Q: The target is GTP cyclohydrolase 1 feedback regulatory protein from Neoptera: MEIPASLLMSSGTYAYVAVKASLHASDSAVFGLNEDEIVALVKRFDNYKKDVINGVLLKAAPIEVVNALGQLGYRVVGTTGEAEIVWTMQRDV

The starting binder is a nanobody: EVQLVESGGGLVKPGGSLRLSCAASGFSISDYTMAWFRQAPGKEREFVSAIRGFDVTHYADSVKGRFTISRDNAKNSLYLQMNSLRAEDTAVYYCAAGPSSVSSVRRPENFDYWGQGTLVTVSS

Structure prediction before any mutation:
């Protein structure tokens, strides 16, 4: 049975972010945040420099960042990687 | 017992300002996603603004730049400063609370607790 086209047409839009780090890293790169989210997370994780192309580098382990993004309504929808892991996270807009 | 009580509504001329308040009891607003919704006569309830963890804010396009959401955790109160009011802002305004992890702040069904509303009338 194929999935009907109407079930594939979701009613919302989504925002996506990616968290990239080694599991045991003390820093995490995050991509896809809007300006308000960047201000909030930079303030939460303190004194981080925004020198990563198309993203921010936060002084926090990746799971701390994933948990903080959860409190902003994001959920992990995929992971990939071995030495460095990417968590793809989604929220409804 | 959880309660949300709105106040500050009233009659105002176009271009005017009002400040709405929402006093919360029975829970700490710092642990929740807090939002304002509004409902004009004959229309569905629509999203106005929300504030969530880390003071991240969201605004409907129709109010962005004119309305400012804020909260005072010590007073357990949520606020909506409404400037440059227009006739289309006329509605009953509702305070709402939902889980901090709510995926979309724009959907009324994602909020568990609601106030009874305060009327804002913008009339020339």
């Amino acid at each position: 049975m194929e999935i009907p086209a109407s079930l594939l047409m979701s009613s919302g839009t989504y925002a996506y972010v990616a968290v990239k780090a080694s599991l045991h890293a003390s820093d995490s790169a995050v991509f896809g945040l809007n300006e308000d989210e960047i201000v909030a997370l930079v303030k939460r994780f303190d004194n981080y420099k925004k020198d990563v192309i198309n993203g921010v580098l936060l002084k926090a382990a990746p799971i701390e960042v994933v948990n903080a993004l959860g409190q902003l309504g994001y959920r992990v929808v995929g992971t990939t990687g071995e030495a460095e892991i990417v968590w793809t996270m989604q929220r409804d807009v | 017992e959880v309660q949300l009580v709105e106040s500050g509504g009233g009659l105002v001329k176009p271009g005017g300002s009002l400040r709405l308040s929402c006093a919360a009891s029975g829970f700490s607003i710092s642990d929740y996603t807090m939002a304002w919704f509004r409902q004009a006569p004959g229309k569905e309830r629509e999203f106005v603004s929300a504030i969530r963890g880390f003071d991240v804010t969201h605004y409907a396009d129709s109010v962005k730049g004119r309305f400012t959401i804020s909260r005072d955790n010590a007073k357990n109160s949520l606020y909506l400063q409404m400037n440059s009011l227009r006739a289309e802002d006329t509605a009953v305004y509702y305070c709402a609370a939902g889980p901090s992890s709510v995926s979309s702040v724009r959907r009324p069904e994602n909020f568990d607790y609601w106030g009874q509303g305060t009327l804002v009338t913008v009339s020339s």

Where do they meet?

A: With residues numbered sequentially along each chain, the binder's CDR2 loop sets Arg52, Phe54 and Val56 around target Leu72, on a helical surface that includes Arg44, Ala68 and Gln71. From CDR3, Ser103, Ser104 and Arg106 reach target Asp92 and Val93 at the end of a strand. All structures and binding outcomes here are computed rather than measured.

Q: In the first round, are glutamate in place of Arg52 and asparagine in place of His58 bad news for binding?

A: Yes, predicted binding is worse, so the starting sequence remains the working design. In CDR2, Arg52 lies against target Leu72 and hydrogen-bonds to its backbone, while His58 grazes target Arg91. Glutamate's side chain cannot donate that bond, a possible cause, but the variant has no reliable pose to confirm it.

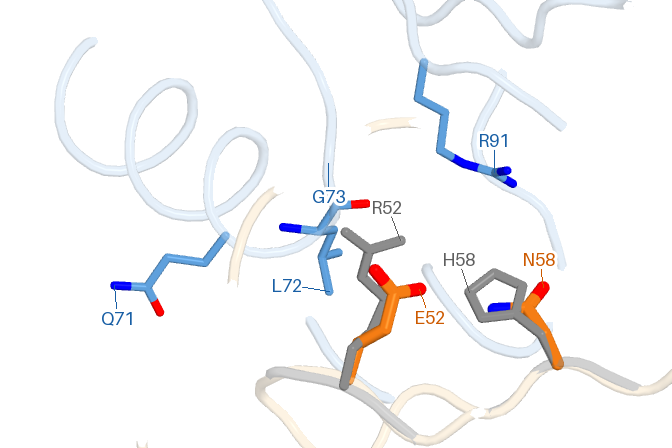
Glutamate in place of Arg52 and asparagine in place of His58, overlaid on the earlier pose, with old side chains gray, new ones orange and target Gln71, Leu72, Gly73 and Arg91 blue. Dashes in these pictures mark polar contacts in a single prediction; a bond that most other predictions lack is treated as absent in the text.

Q: Does isoleucine in place of Ser100 make this a weaker binder?

A: No, a stronger one by prediction, and the mutation joins the working design. This CDR3 serine brushes target Gln71 and Gly73, and isoleucine brushes only Gln71. The contacts do not explain the gain.

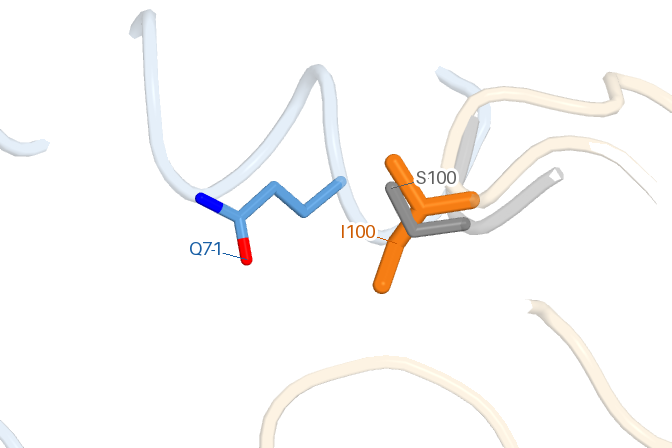
Isoleucine in place of Ser100, with target Gln71.

Q: How is binding affected by lysine in place of Phe54 and tryptophan in place of Arg106?

A: Very negatively, in the prediction. Phe54 rests against target Arg44, Ala68, Gln71 and Leu72, whereas binder Arg106 only skims target Val93. Trading an aromatic ring for a positive charge near an arginine plausibly hurts, though the variant cannot be placed confidently and either mutation could contribute.

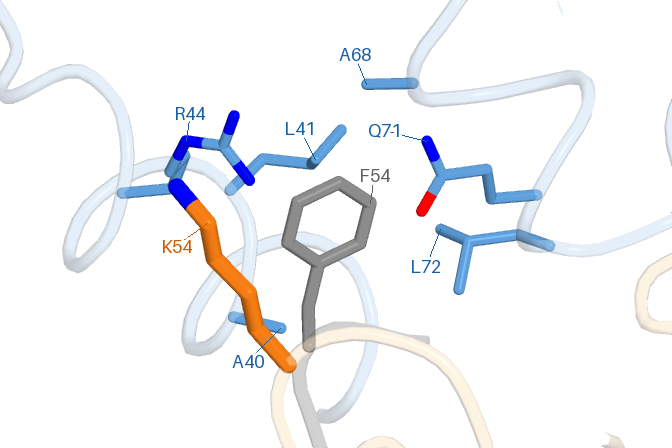
Lysine in place of Phe54, overlaid on the earlier pose, with target Arg44, Ala68, Gln71 and Leu72.

Q: Does glutamate in place of His58 hurt binding?

A: No, predicted binding is essentially unchanged, and His58 stays. A faint contact with target Arg91 becomes a salt bridge. The cost of stripping water from both charges may cancel their attraction.

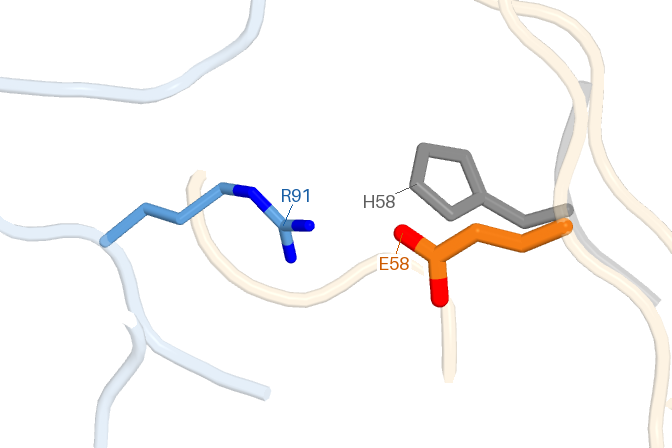
Glutamate in place of His58, with target Arg91.

Q: Explain what proline in place of Ser104 does.

A: It leaves modelled binding about the same and is not kept. Either residue sits against target Asp92, although with proline the neighbouring binder Ser103 loses its own packing there. This CDR3 position appears not to need a hydroxyl.

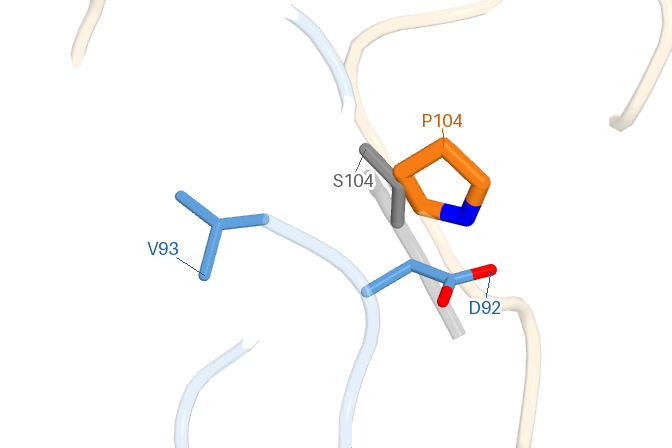
Proline in place of Ser104, with target Asp92 and Val93.

Q: With threonine in place of Ile100 and glutamate in place of Ser103, where does the variant stand?

A: Far behind the working design in predicted binding, with no dependable pose. Ile100 only grazes target Gln71, but Ser103 nestles against target Asp92 and hydrogen-bonds to its backbone. A longer, negative side chain may crowd and repel that aspartate, although threonine's share is unknown.

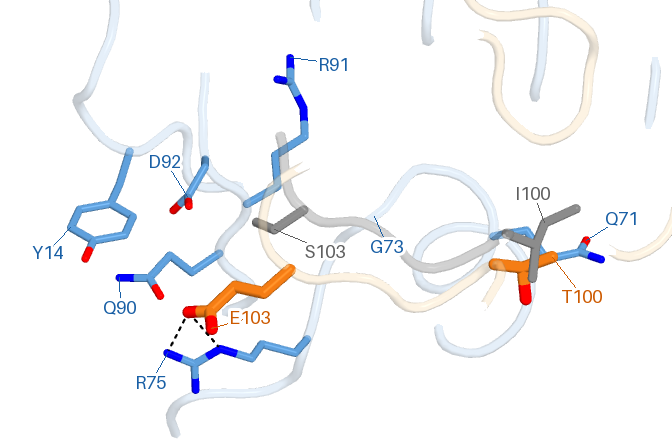
Threonine in place of Ile100 and glutamate in place of Ser103, with target Gln71, Arg75, Arg91 and Asp92.

Q: Are tryptophan in place of Arg52 and glutamine in place of Ser101 bad news?

A: Yes, computed binding falls sharply, and the new contacts are uncertain. A rigid indole may be unable to reproduce arginine's hydrogen bond to target Leu72. Glutamine also adds length where CDR3's Ser101 skims target Gly70 and Gly73.

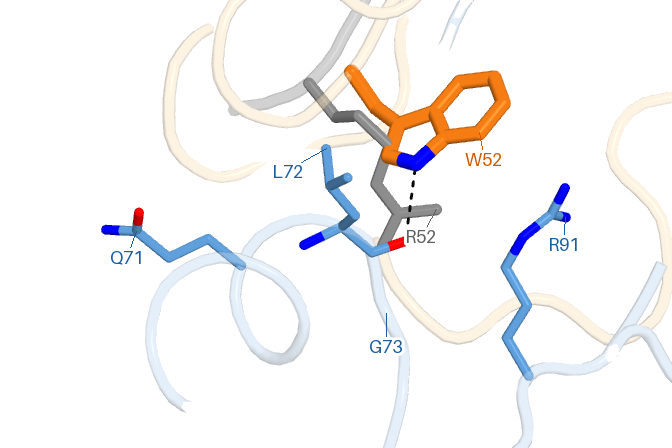
Tryptophan in place of Arg52, with target Gln71, Leu72, Gly73 and Arg91.

Q: Do tryptophan in place of Gly53 and histidine in place of Val56 make a weaker binder?

A: Yes, it is predicted to be much weaker. Gly53 lightly touches target Gln71 and Leu72, and Val56 leans on target Glu37 and Leu72. Two rings may overfill this part of CDR2, but no trustworthy pose shows where they go.

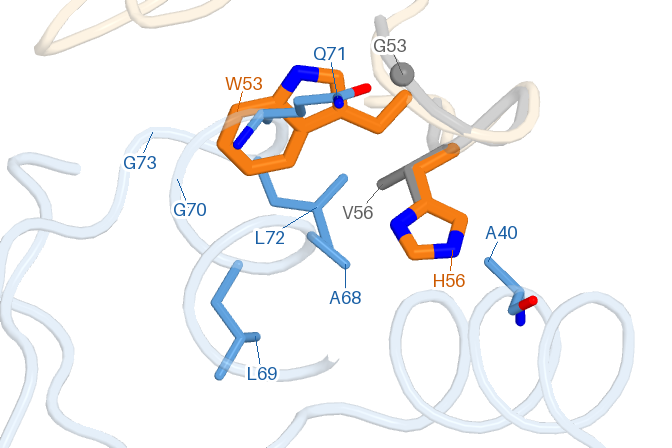
Tryptophan in place of Gly53 and histidine in place of Val56, overlaid on the earlier pose, with target Ala40, Ala68, Gln71 and Leu72.

Q: How is binding affected by tryptophan in place of Arg52 and isoleucine in place of Ser103?

A: The predicted effect is strongly negative, and no clear pose emerges. The original residues hydrogen-bond to the target backbone at Leu72 and Asp92. Bulkier, more hydrophobic replacements could loosen both loops at once.

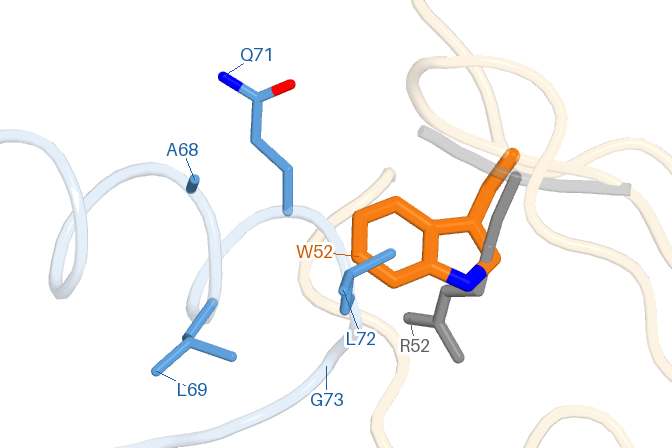
Tryptophan in place of Arg52, overlaid on the earlier pose, with target Ala68, Gln71, Leu72 and Gly73.

Q: Do lysine in place of Arg52 and valine in place of Ile100 hurt?

A: Yes, they badly hurt expected binding and leave the pose unresolved. Valine trims a side chain that hardly reaches target Gln71. Lysine keeps the charge beside target Leu72 but lacks arginine's flat, hydrogen-bonding guanidinium group. Charge alone may therefore be insufficient, though this round does not separate the mutations.

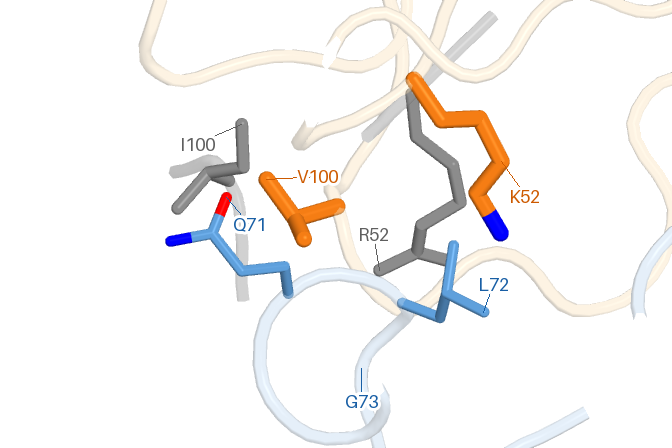
Lysine in place of Arg52 and valine in place of Ile100, with target Gln71, Leu72 and Gly73.

Q: Explain what tyrosine in place of Arg52 and valine in place of Ile100 do.

A: They greatly impair predicted binding, again without a settled pose. Tyrosine can donate a hydrogen bond, but perhaps not at the angle target Leu72 requires. The valine near target Gln71 is shared with the previous round, so it remains a suspect too.

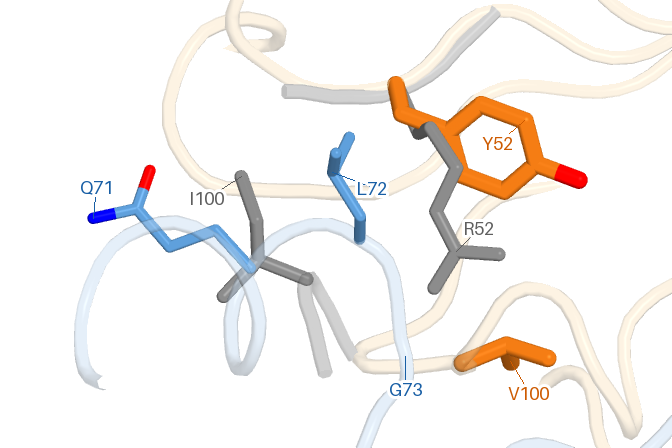
Tyrosine in place of Arg52 and valine in place of Ile100, overlaid on the earlier pose, with target Gln71, Leu72 and Gly73.

Q: Where does glutamine in place of Ser103 stand against the working design?

A: Behind it in modelled binding. Glutamine lies against target Arg75 and Asp92, but its hydrogen bond goes to the backbone of target Gln90 instead of Asp92. The new contacts apparently do not make up for serine's close fit.

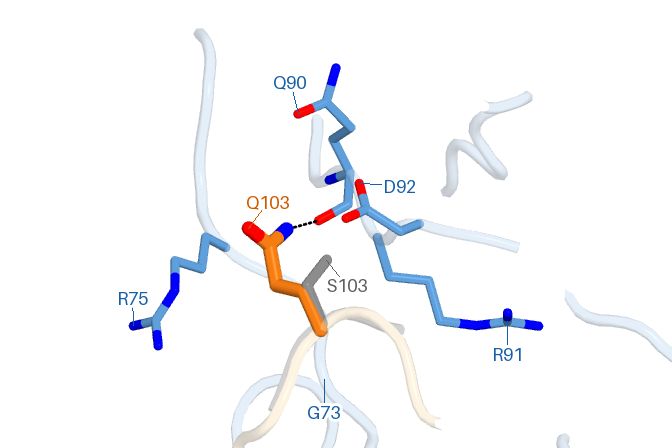
Glutamine in place of Ser103, with target Arg75, Gln90 and Asp92.

Q: Is tryptophan in place of Phe54 bad news?

A: Yes, predicted binding drops. Both rings meet target Arg44, Ala68, Gln71 and Leu72, so the contacts alone give no reason. The larger ring may fit that surface less comfortably.

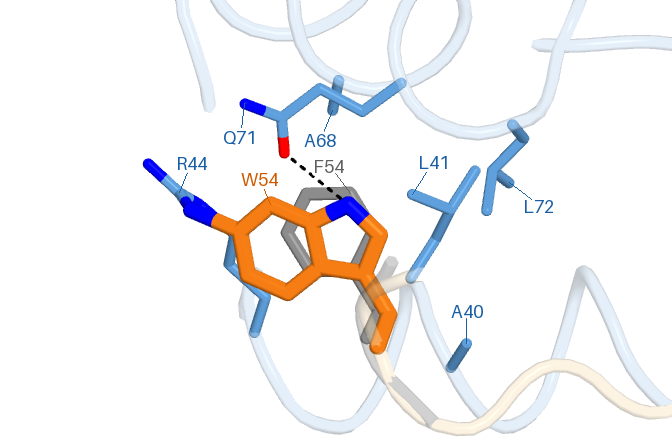
Tryptophan in place of Phe54, with target Arg44, Ala68, Gln71 and Leu72.

Q: Do threonine in place of Ser101 and glutamate in place of Asp112 weaken the binder?

A: No, they are predicted to strengthen it, and both CDR3 mutations enter the working design. Threonine skims target Gly70 and Gly73 as serine does, and neither acidic residue makes a steady target contact. The gain is unexplained and cannot be assigned to either mutation.

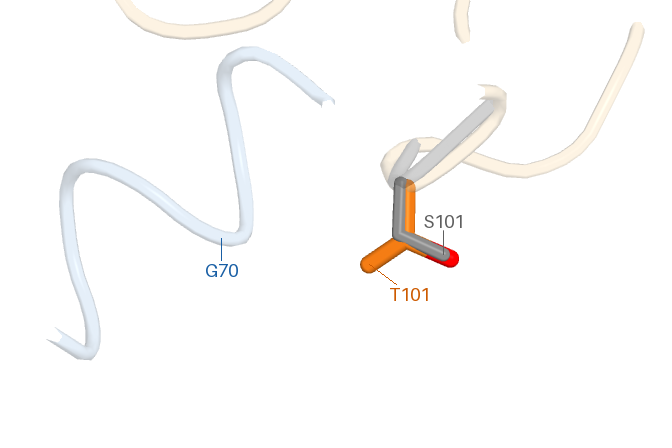
Threonine in place of Ser101, with target Gly70.

Q: How is binding affected by alanine in place of Gly53?

A: Positively, by prediction, so alanine is carried forward. Glycine's glancing contacts with target Gln71 and Leu72 give way to firmer packing against Gln71. The methyl group may fill a small gap or steady CDR2. The gain comes even though binder Arg52 now sits near another positive charge, target Arg91.

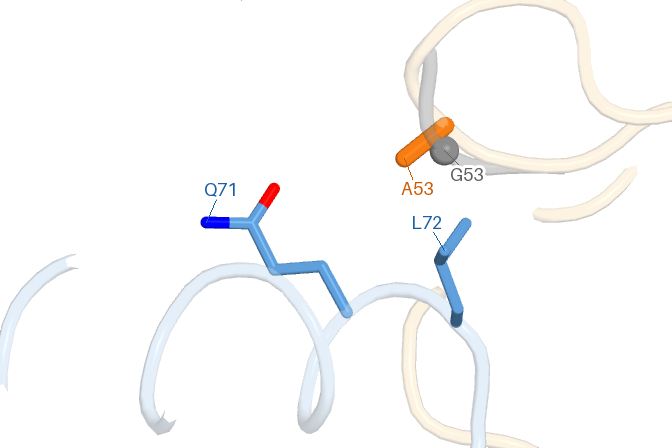
Alanine in place of Gly53, with target Gln71 and Leu72.

Q: Do glutamine in place of Arg52 and alanine in place of Ser103 hurt binding?

A: Yes, computed binding suffers severely, and the variant has no reliable pose. Glutamine removes the like charge near target Arg91 but may fall short of the Leu72 backbone, while alanine has no hydroxyl to offer target Asp92. Those losses could outweigh any relief from repulsion.

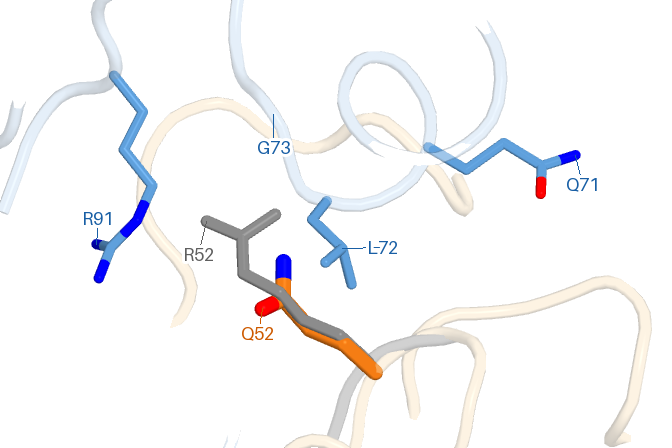
Glutamine in place of Arg52, with target Gln71, Leu72, Gly73 and Arg91.

Q: Which design ranks highest overall?

A: The one carrying Ala53, Ile100, Thr101 and Glu112. Its predicted binding is far better than the starting design's, with moderate confidence in the modelled interface.

Its sequence is: EVQLVESGGGLVKPGGSLRLSCAASGFSISDYTMAWFRQAPGKEREFVSAIRAFDVTHYADSVKGRFTISRDNAKNSLYLQMNSLRAEDTAVYYCAAGPITVSSVRRPENFEYWGQGTLVTVSS

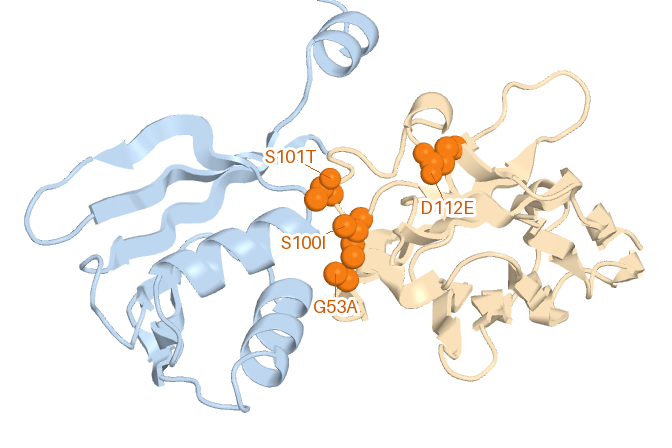
The whole final complex, with the target pale blue, the binder pale orange and side chains that differ from the start as orange spheres.

Q: What does this target want from a binder?

A: The predictions favor a close CDR2 fit around target Leu72: arginine at 52 to bond with its backbone, a small alanine at 53 against target Gln71, and valine at 56 against target Glu37 and Leu72. Phenylalanine at 54 covers target Leu41, Arg44, Ala68, Gln71 and Leu72. In CDR3, they favor a short, hydrogen-bonding serine at 103 against target Asp92, with serine or proline at 104. Binder Ile100 and the Thr101 and Glu112 pair also help, for unclear reasons.

They argue against tryptophan at 54 and glutamine at 103, and give no reward for a salt bridge from 58. Every variant that replaces binder Arg52 or puts rings at 53 and 56 also fares worse, although that evidence comes only from paired mutations.